The surface this nanobody covers on its target, a bacterial DUF1436 family protein, combines a largely hydrophobic strand, the loops near it and a scattering of charged side chains. Every structure here is a model, and every verdict on binding is a prediction drawn from the modelled interface, not a measurement.

Target sequence: MYNDKDLVQLYFRKDRDILIIGSRTWDGPYKTCGFPTIVPYTTSNEILGKLIVDHFSRVDSFTSKDENANFFKELKGMSSWRKFAQAVGLICVWKTHHEYEMIYNVRNSDNSFSPDGKHCSHLSICSSEELIGAKAKELMGLQQEDTKSM

Starting nanobody: DVQLVESGGGLVQAGGSLRVSCAASGRTSSIYATGWFRQAPGKEREFVAAINWSDDSTYYADSVKGRFTISRDSAKNTVYLQMNSLKPEDTAVYYCAAARYIIIDLGDDDEYYKYWGQGTQVTVSS

This is the structural model for those sequences.
Amino acid sequence: MYNDKDLVQLYFRKDRDILIIGSRTWDGPYKTCGFPTIVPYTTSNEILGKLIVDHFSRVDSFTSKDENANFFKELKGMSSWRKFAQAVGLICVWKTHHEYEMIYNVRNSDNSFSPDGKHCSHLSICSSEELIGAKAKELMGLQQEDTKSM
Amino acid sequence: DVQLVESGGGLVQAGGSLRVSCAASGRTSSIYATGWFRQAPGKEREFVAAINWSDDSTYYADSVKGRFTISRDSAKNTVYLQMNSLKPEDTAVYYCAAARYIIIDLGDDDEYYKYWGQGTQVTVSS
């Protein structure tokens, strides 16, 4: 039996911005839903945490009509998933009745994302918004710039 | 699928007032931010003002604070820019722009606005 887990995804570009979007599943993989919020990468931990919580508050209201697979195309120059995925890192934030679980993801060669298997955070569901934001930013800080410009 | 049409531009004397409007049509239910930008001949396009549709919070460039007011009429899907105490330096083509996501603290960066109107000319004579 599945846990009733909710998902919020954080797509980030270091030294630029964070895109926040909720996801829901009905009978298969989770699908991005609704509209995103975008903030500077330097946004405060408290504001980031509040936005994460706000996005979780919307998840139960989504229906299949709210699926938004093309959310990334609203950003200038992001015409395809490949282009977007190559520009961003990903933190998956999972919520249950008891905790938030934040998982650092790595981009695979096919431009999908998977957990790195090493880096996650677990927080009580009662954690403050400031702590939630702080832990998300801590995981984002793990991203290493590769040498693509060289 | 979102169209923006500016109106209300024209010629006005220095010290005068003018209101420009931005009417949105098409798939407007997901517009969450509208901004005004302007471009004078030979200059880069610059931010003027923005409003979030969710809470009507507003932001202004320093050069227009206290003189310009952005507002919204949700019933008409229209955003207004009231321009008072106009100066010759305010002469420009004024563009409205819209985004279909919530923008926080990035609203002065035109890269975050996907939808643009054609512009309306505002000319302030001395």
């Amino acid at each position: 039996m599945y846990n009733d887990k909710d998902l919020v995804q954080l797509y980030f570009r270091k030294d630029r911005d964070i895109l926040i979007i909720g996801s829901r599943t009905w009978d298969g993989p989770y699908k991005t839903c609704g509209f995103p919020t975008i903030v500077p990468y330097t946004t405060s931990n408290e504001i980031l945490g509040k936005l994460i919580v706000d996005h979780f508050s919307r998840v139960d209201s989504f229906t299949s009509k709210d699926e938004n697979a093309n959310f990334f195309k609203e950003l200038k120059g992001m015409s395809s998933w490949r282009k977007f995925a190559q520009a961003v890192g990903l933190i998956c934030v999972w919520k249950t009745h008891h905790e938030y679980e934040m998982i650092y993801n790595v981009r695979n060669s096919d431009n999908s994302f998977s957990p790195d298997g090493k880096h996650c955070s677990h927080l009580s569901i009662c954690s403050s918004e400031e702590l939630i934001g702080a832990k998300a930013k801590e995981l984002m800080g793990l991203q290493q710039e590769d040498t693509k410009s060289m | 699928d979102v169209q923006l049409v500016e109106s209300g531009g024209g010629l006005v004397q220095a010290g005068g007032s003018l209101r420009v409007s931005c009417a949105a049509s098409g798939r407007t239910s997901s517009i969450y931010a509208t901004g005004w930008f302007r471009q004078a001949p030979g200059k880069e396009r610059e931010f003027v003002a923005a409003i979030n549709w969710s809470d009507d919070s507003t932001y202004y460039a320093d050069s227009v604070k206290g003189r310009f007011t952005i507002s919204r009429d949700s019933a008409k899907n229209t955003v207004y820019l009231q321009m008072n105490s106009l100066k010759p330096e305010d002469t420009a083509v004024y563009y409205c722009a819209a985004a279909r996501y919530i923008i926080i603290d990035l609203g002065d960066d035109d890269e975050y606005y996907k939808y643009w109107g054609q512009g309306t000319q505002v000319t302030v004579s001395s």

Residues are numbered sequentially along each chain, not by an antibody scheme. At the start, the binder's CDR3 lies along the target's F35 to P40 stretch and reaches R16 and D17, as well as K73 to L75. Each candidate is made from the running best and compared with it.

## Candidate 1: positions 103, 112 and 115

Three CDR3 mutations come together: I to Y at position 103, Y to L at position 112 and Y to W at position 115. Binder I103 only grazes target I38. Y112 hydrogen-bonds to target D17 and rests against I38 and L75, while Y115 hydrogen-bonds to target E74.

Predicted affinity falls sharply, and the starting design stays. The model cannot place the binder reliably. Losing both tyrosine hydroxyls may matter, but no single mutation can be blamed.

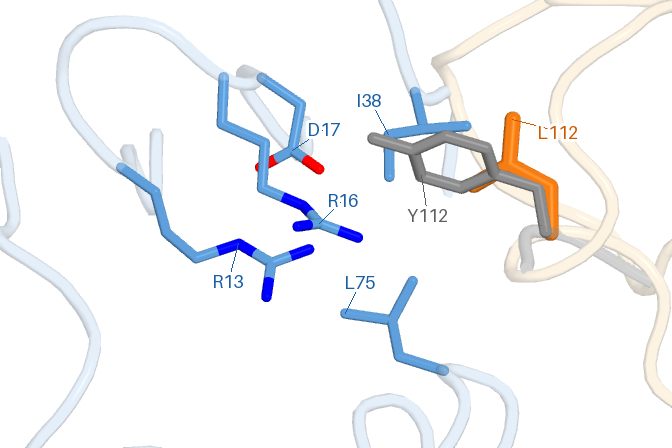
Y to L at position 112, overlaid on the earlier pose near target D17, I38 and L75, with the old side chain gray, the new one orange and target residues blue. In every panel, a dashed line is a polar contact in that particular model; the text follows the consensus of the predictions, so the two can differ.

## Candidate 2: positions 104 and 114

The mutations are I to M at position 104 and K to R at position 114. Binder I104 touches target T37, V39 and L51 and pairs its backbone with I38. K114 hydrogen-bonds to the backbone of target K73 and leans on E74.

The pair brings a large fall in predicted affinity and is dropped. No trustworthy pose emerges. Methionine may suit strand pairing less than beta-branched isoleucine, though this candidate cannot separate the two mutations.

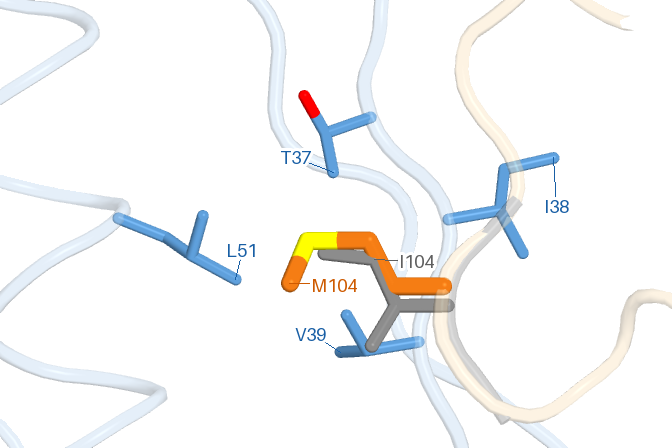
I to M at position 104, with target T37, I38, V39 and L51.

## Candidate 3: positions 30, 101 and 107

This candidate combines S to T at position 30, in CDR1, with Y to L at position 101 and G to Y at position 107, in CDR3. Binder Y101 sits against target P36, I38, E74 and L75. The other two make no lasting contact.

Predicted affinity rises, and all three mutations enter the running best. T30 now touches target F35, L101 keeps the tyrosine's partners, and Y107 stays off the target. Binder E111 also gains a backbone hydrogen bond with target K76. Threonine's extra methyl or leucine's fit could help, but neither is isolated.

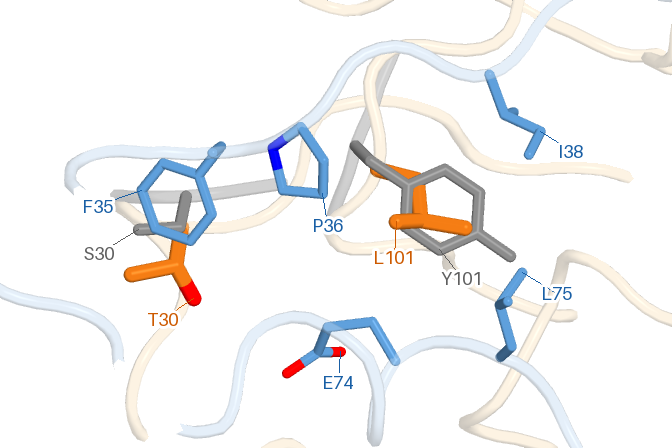
Y to L at position 101 and S to T at position 30, with target F35, P36, I38, E74 and L75.

## Candidate 4: position 101

The sole mutation is L to F at position 101, where the binder's leucine nestles among target P36, I38, E74 and L75.

Predicted affinity falls steeply, so leucine stays. The binder's placement becomes uncertain. A rigid ring may fit poorly here, but the larger tyrosine was accommodated in the starting design, so bulk alone is no explanation.

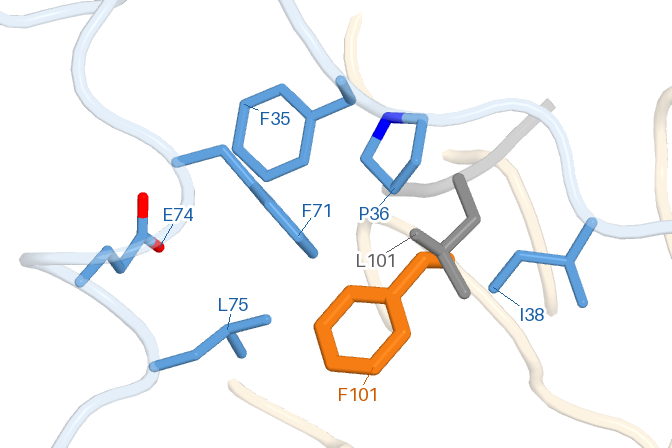
L to F at position 101, with target F35, P36, I38, F71, E74 and L75.

## Candidate 5: positions 106 and 114

Here L to M at position 106 accompanies K to S at position 114. Binder L106 covers target I38, V39 and P40, while K114 engages the K73 backbone and E74.

Predicted affinity holds about level, and neither mutation is kept. M106 retains target V39 and P40 but loses I38. S114 hydrogen-bonds to the backbone of both K73 and E74. Either each change is tolerated or their effects offset one another.

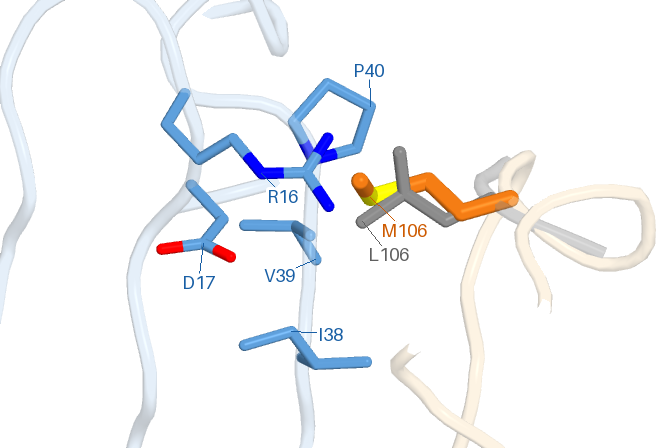
L to M at position 106, with target R16, D17, I38, V39 and P40.

## Candidate 6: position 111

The mutation is E to W at position 111. The binder's glutamate forms salt bridges with target R13 and R16, sits near the like-charged D17, and shares a backbone hydrogen bond with K76.

Predicted affinity falls, and the tryptophan is discarded. W111 keeps the backbone bond and spreads over target R13, L75, K76 and M78. Elsewhere, binder W116 reaches target K76, while T30 leaves F35. The added surface apparently does not repay the lost salt bridges.

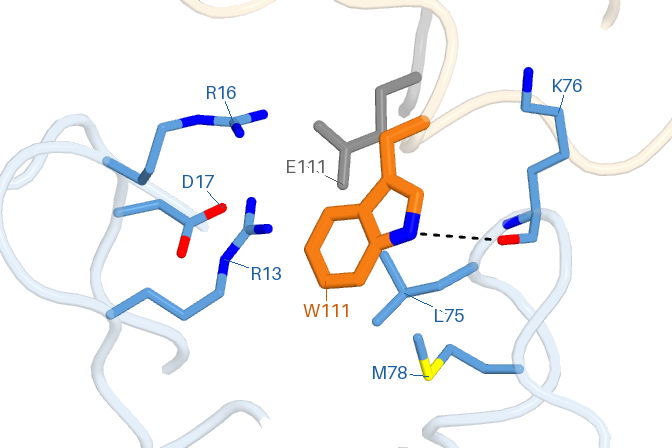
E to W at position 111, with target R13, R16, D17, L75, K76 and M78.

## Candidate 7: position 111

Next comes E to Q at position 111, which preserves the shape but removes the charge that pairs with target R13 and R16.

The result is a fall in predicted affinity, so glutamate remains. Q111 hydrogen-bonds to target R13 and keeps the backbone link to K76. With so similar a side chain doing worse, the negative charge itself seems to matter, despite target D17 nearby.

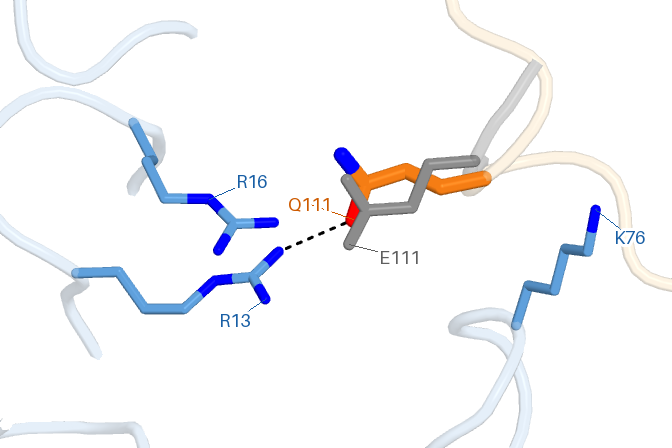
E to Q at position 111, with target R13, R16 and K76.

## Candidate 8: position 102

This candidate carries I to S at position 102. Binder I102 hydrogen-bonds through its backbone to target P36 and I38, and its side chain lies against T37.

Predicted affinity falls a long way, leaving the running best unchanged. The model finds no dependable binding position. Serine could make the same backbone bonds, so isoleucine probably contributes by shielding them and favoring an extended strand.

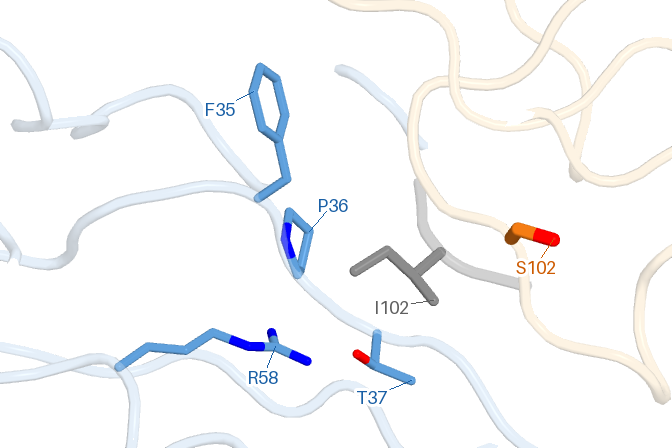
I to S at position 102, overlaid on the earlier pose near target F35, P36, T37 and R58.

## Candidate 9: position 114

Now K to R at position 114 appears alone. The binder's lysine hydrogen-bonds to the backbone of target K73 and touches E74.

Predicted affinity rises, and R114 joins the running best. It keeps the hydrogen bond, lies against both residues and adds a salt bridge with target E74, while binder W116 meets target K76. Arginine's broad guanidinium group probably serves backbone and carboxylate at once. Suspicion for candidate 2 therefore shifts to M104, although the background has since changed.

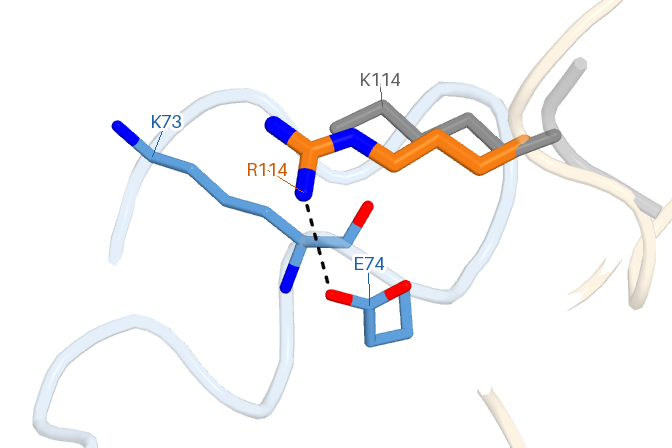
K to R at position 114, with target K73 and E74.

## Candidate 10: positions 112 and 115

The mutations are Y to R at position 112 and Y to L at position 115. Binder Y112 hydrogen-bonds to target D17 and contacts I38 and L75, whereas Y115 now only brushes E74.

There is a large fall in predicted affinity, and both tyrosines stay. No reliable pose is found. Position 112 is the likelier cause, since it has more contact to lose and arginine would bring positive charge near target R13 and R16.

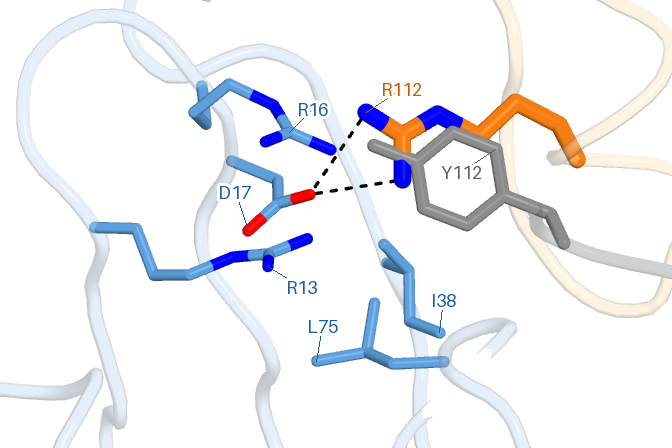
Y to R at position 112, with target R13, R16, D17, I38 and L75.

## Candidate 11: positions 110 and 114

This candidate pairs D to N at position 110 with R to N at position 114. In the running best, binder D110 forms a salt bridge with target K76, and R114 forms one with E74 while also holding K73.

Predicted affinity falls heavily, and the pair is dropped. N110 loses steady contact, and N114 hydrogen-bonds to target E74 but gives up K73. Target K76 also loses its backbone bond to binder E111 and its contact with W116. Removing both charges plausibly loosens this side of the interface.

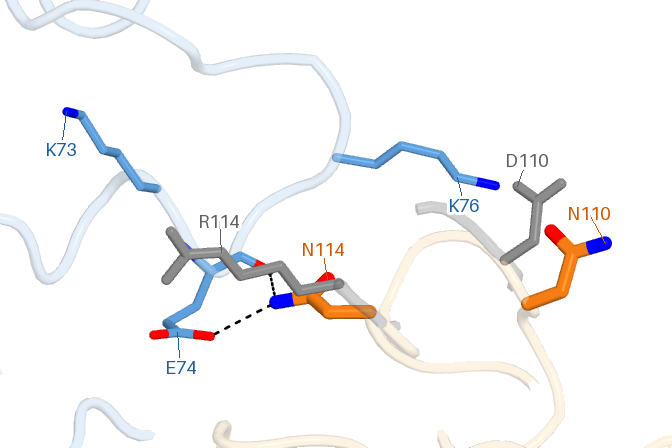
R to N at position 114 and D to N at position 110, with target K73, E74 and K76.

## Candidate 12: position 52

The mutation is N to K at position 52, in CDR2, where the asparagine has no consistent contact with the target.

Predicted affinity is essentially unchanged, so the running best stands. K52 also stays clear of the target, which probably explains the indifference. Binder W116 leaves target K76 at no evident cost.

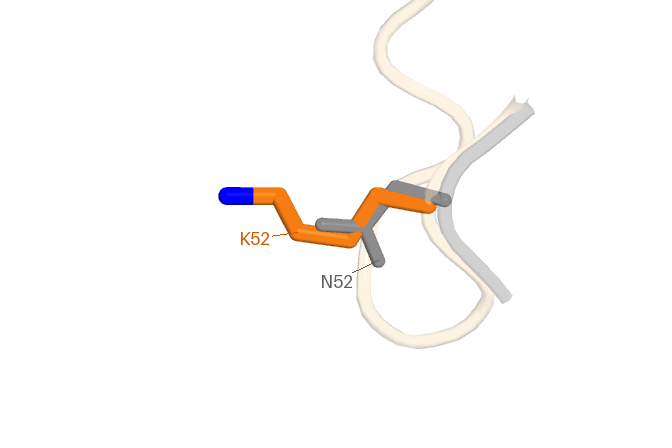
N to K at position 52, with no target residue close enough to draw.

## Candidate 13: position 100

Here the mutation is R to L at position 100. The binder's arginine currently touches target F35 and forms a salt bridge with E74.

Predicted affinity falls, and arginine is retained. L100 still touches target E74 but cannot pair with its charge, the likely reason. Binder I102 picks up target F35, and W116 slips off K76.

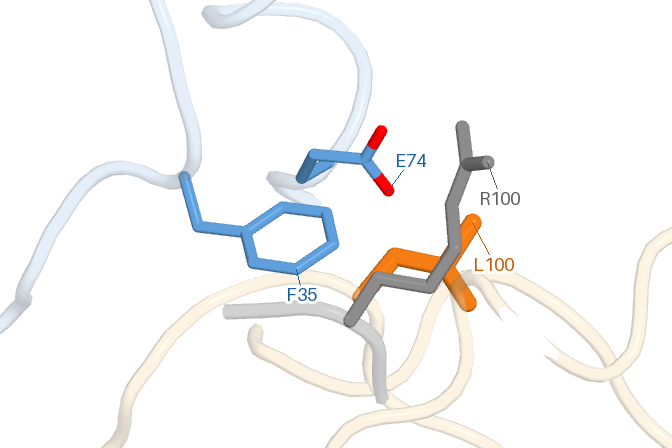
R to L at position 100, with target F35 and E74.

## Candidate 14: position 103

The mutation is I to P at position 103. The isoleucine rests on target I38, between binder I102 and I104, whose backbones pair with the target.

Predicted affinity falls sharply, so proline is not kept. P103 touches target I38, V39 and P40, but binder I102 loses its backbone bond to P36 and its contact with T37, and T30 leaves F35. Proline's constrained backbone probably distorts the strand pairing, which the extra contacts cannot make up for.

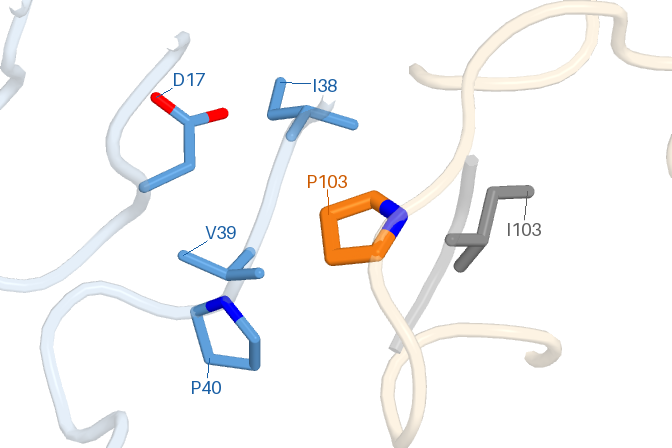
I to P at position 103, with the old binder overlaid on the new pose near target D17, I38, V39 and P40.

## Candidate 15: positions 105 and 110

D to E at position 105 comes with D to Y at position 110. Binder D105 touches target P40, and D110 forms a salt bridge with K76.

Predicted affinity hardly moves, and neither mutation is carried forward. E105 still meets target P40, while Y110 lies against K76. That salt bridge seems replaceable, perhaps because a ring can cover the lysine's hydrocarbon chain.

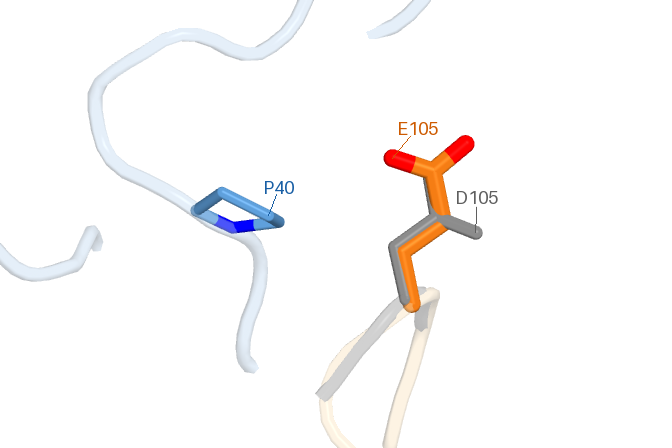
D to E at position 105, with target P40.

## Candidate 16: position 109

This candidate has D to Q at position 109, where the binder's aspartate makes only glancing contact with target R16.

Predicted affinity stays about the same, as does the running best. Q109 makes no lasting contact, and binder W116 parts from target K76. This peripheral charge appears to contribute little.

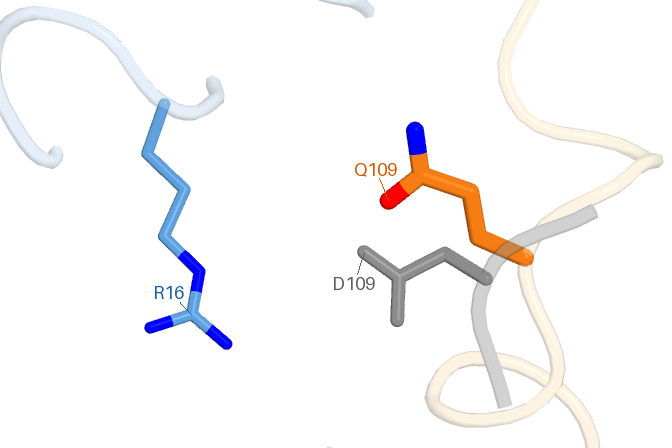
D to Q at position 109, with target R16.

## Candidate 17: positions 102, 111 and 113

The mutations are I to S at position 102, E to H at position 111 and Y to R at position 113. Binder I102 pairs with target P36 and I38, E111 forms salt bridges with R13 and R16, and Y113 skims K76.

Predicted affinity falls steeply, and none is kept. The model cannot settle on a pose. S102 did comparable damage alone, so little can be inferred about the other two.

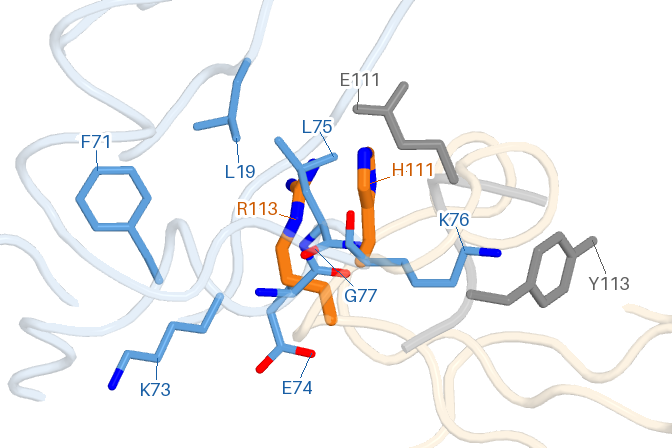
E to H at position 111 and Y to R at position 113, overlaid on the earlier pose near target F71 and K73 to G77.

## Candidate 18: positions 32 and 52

Y to Q at position 32, in CDR1, is combined with N to K at position 52. Binder Y32 touched target F35 at the start, but in the running best neither position makes steady contact.

Predicted affinity rises, and both mutations are kept. Binder Q32 and I102 now touch target F35, and E111 adds contact with K76 as W116 loses it. K52 remains off the target. Since K52 alone made little difference, Q32 is the likelier contributor, perhaps fitting beside F35 more easily than a rigid ring.

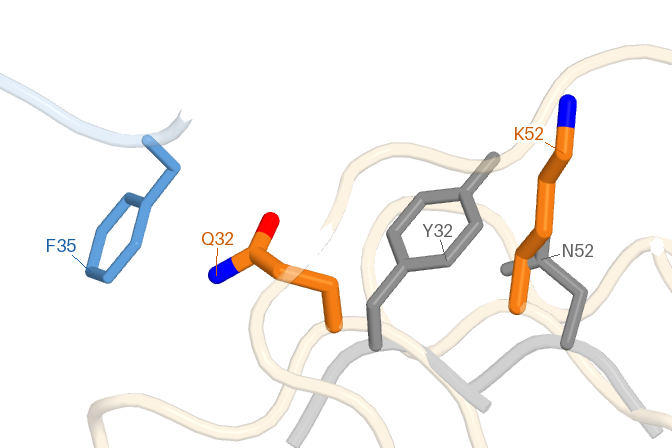
Y to Q at position 32 and N to K at position 52, with target F35.

## The overall best

Candidate 18 is the best design, with a confidently modelled interface and predicted affinity far above the start. It carries T30, Q32, K52, L101, Y107 and R114.

Final sequence: DVQLVESGGGLVQAGGSLRVSCAASGRTSTIQATGWFRQAPGKEREFVAAIKWSDDSTYYADSVKGRFTISRDSAKNTVYLQMNSLKPEDTAVYYCAAARLIIIDLYDDDEYYRYWGQGTQVTVSS

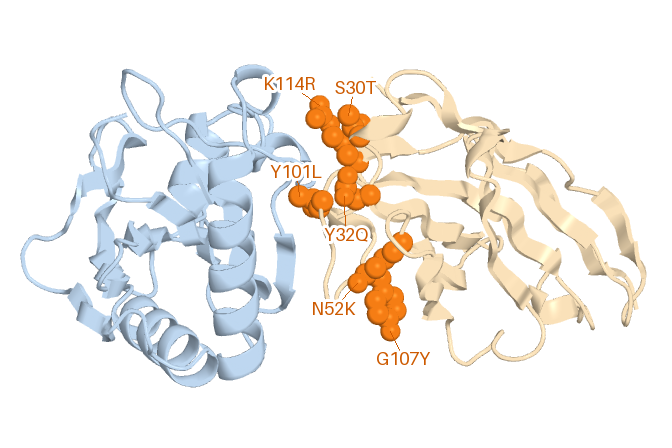
The final complex, with the target pale blue, the binder pale orange and side chains that differ from the start as orange spheres.

## What this target wants

The predictions favor a CDR3 that pairs its backbone with target P36 and I38 through binder positions 102 and 104. The best design has isoleucines at 102 to 104, flanked by leucines at 101 and 106, covering the target's hydrophobic strand. Its T30 and Q32 sit against target F35.

Around this core, the predictions favor complementary charges: glutamate at binder position 111 for target R13 and R16, and arginines at 100 and 114 beside target E74, although only R114 keeps that salt bridge in the final model. Tyrosine at 112 looks worth preserving for target D17, I38 and L75, though it was never changed alone.

They disfavor phenylalanine at 101, serine at 102, proline at 103, removing the charge at 100 or 111, and probably methionine at 104. Binder positions 52, 105 and 109 appear more forgiving. Extra contacts are not expected to help when they cost the backbone pairing or the salt bridges to target R13 and R16.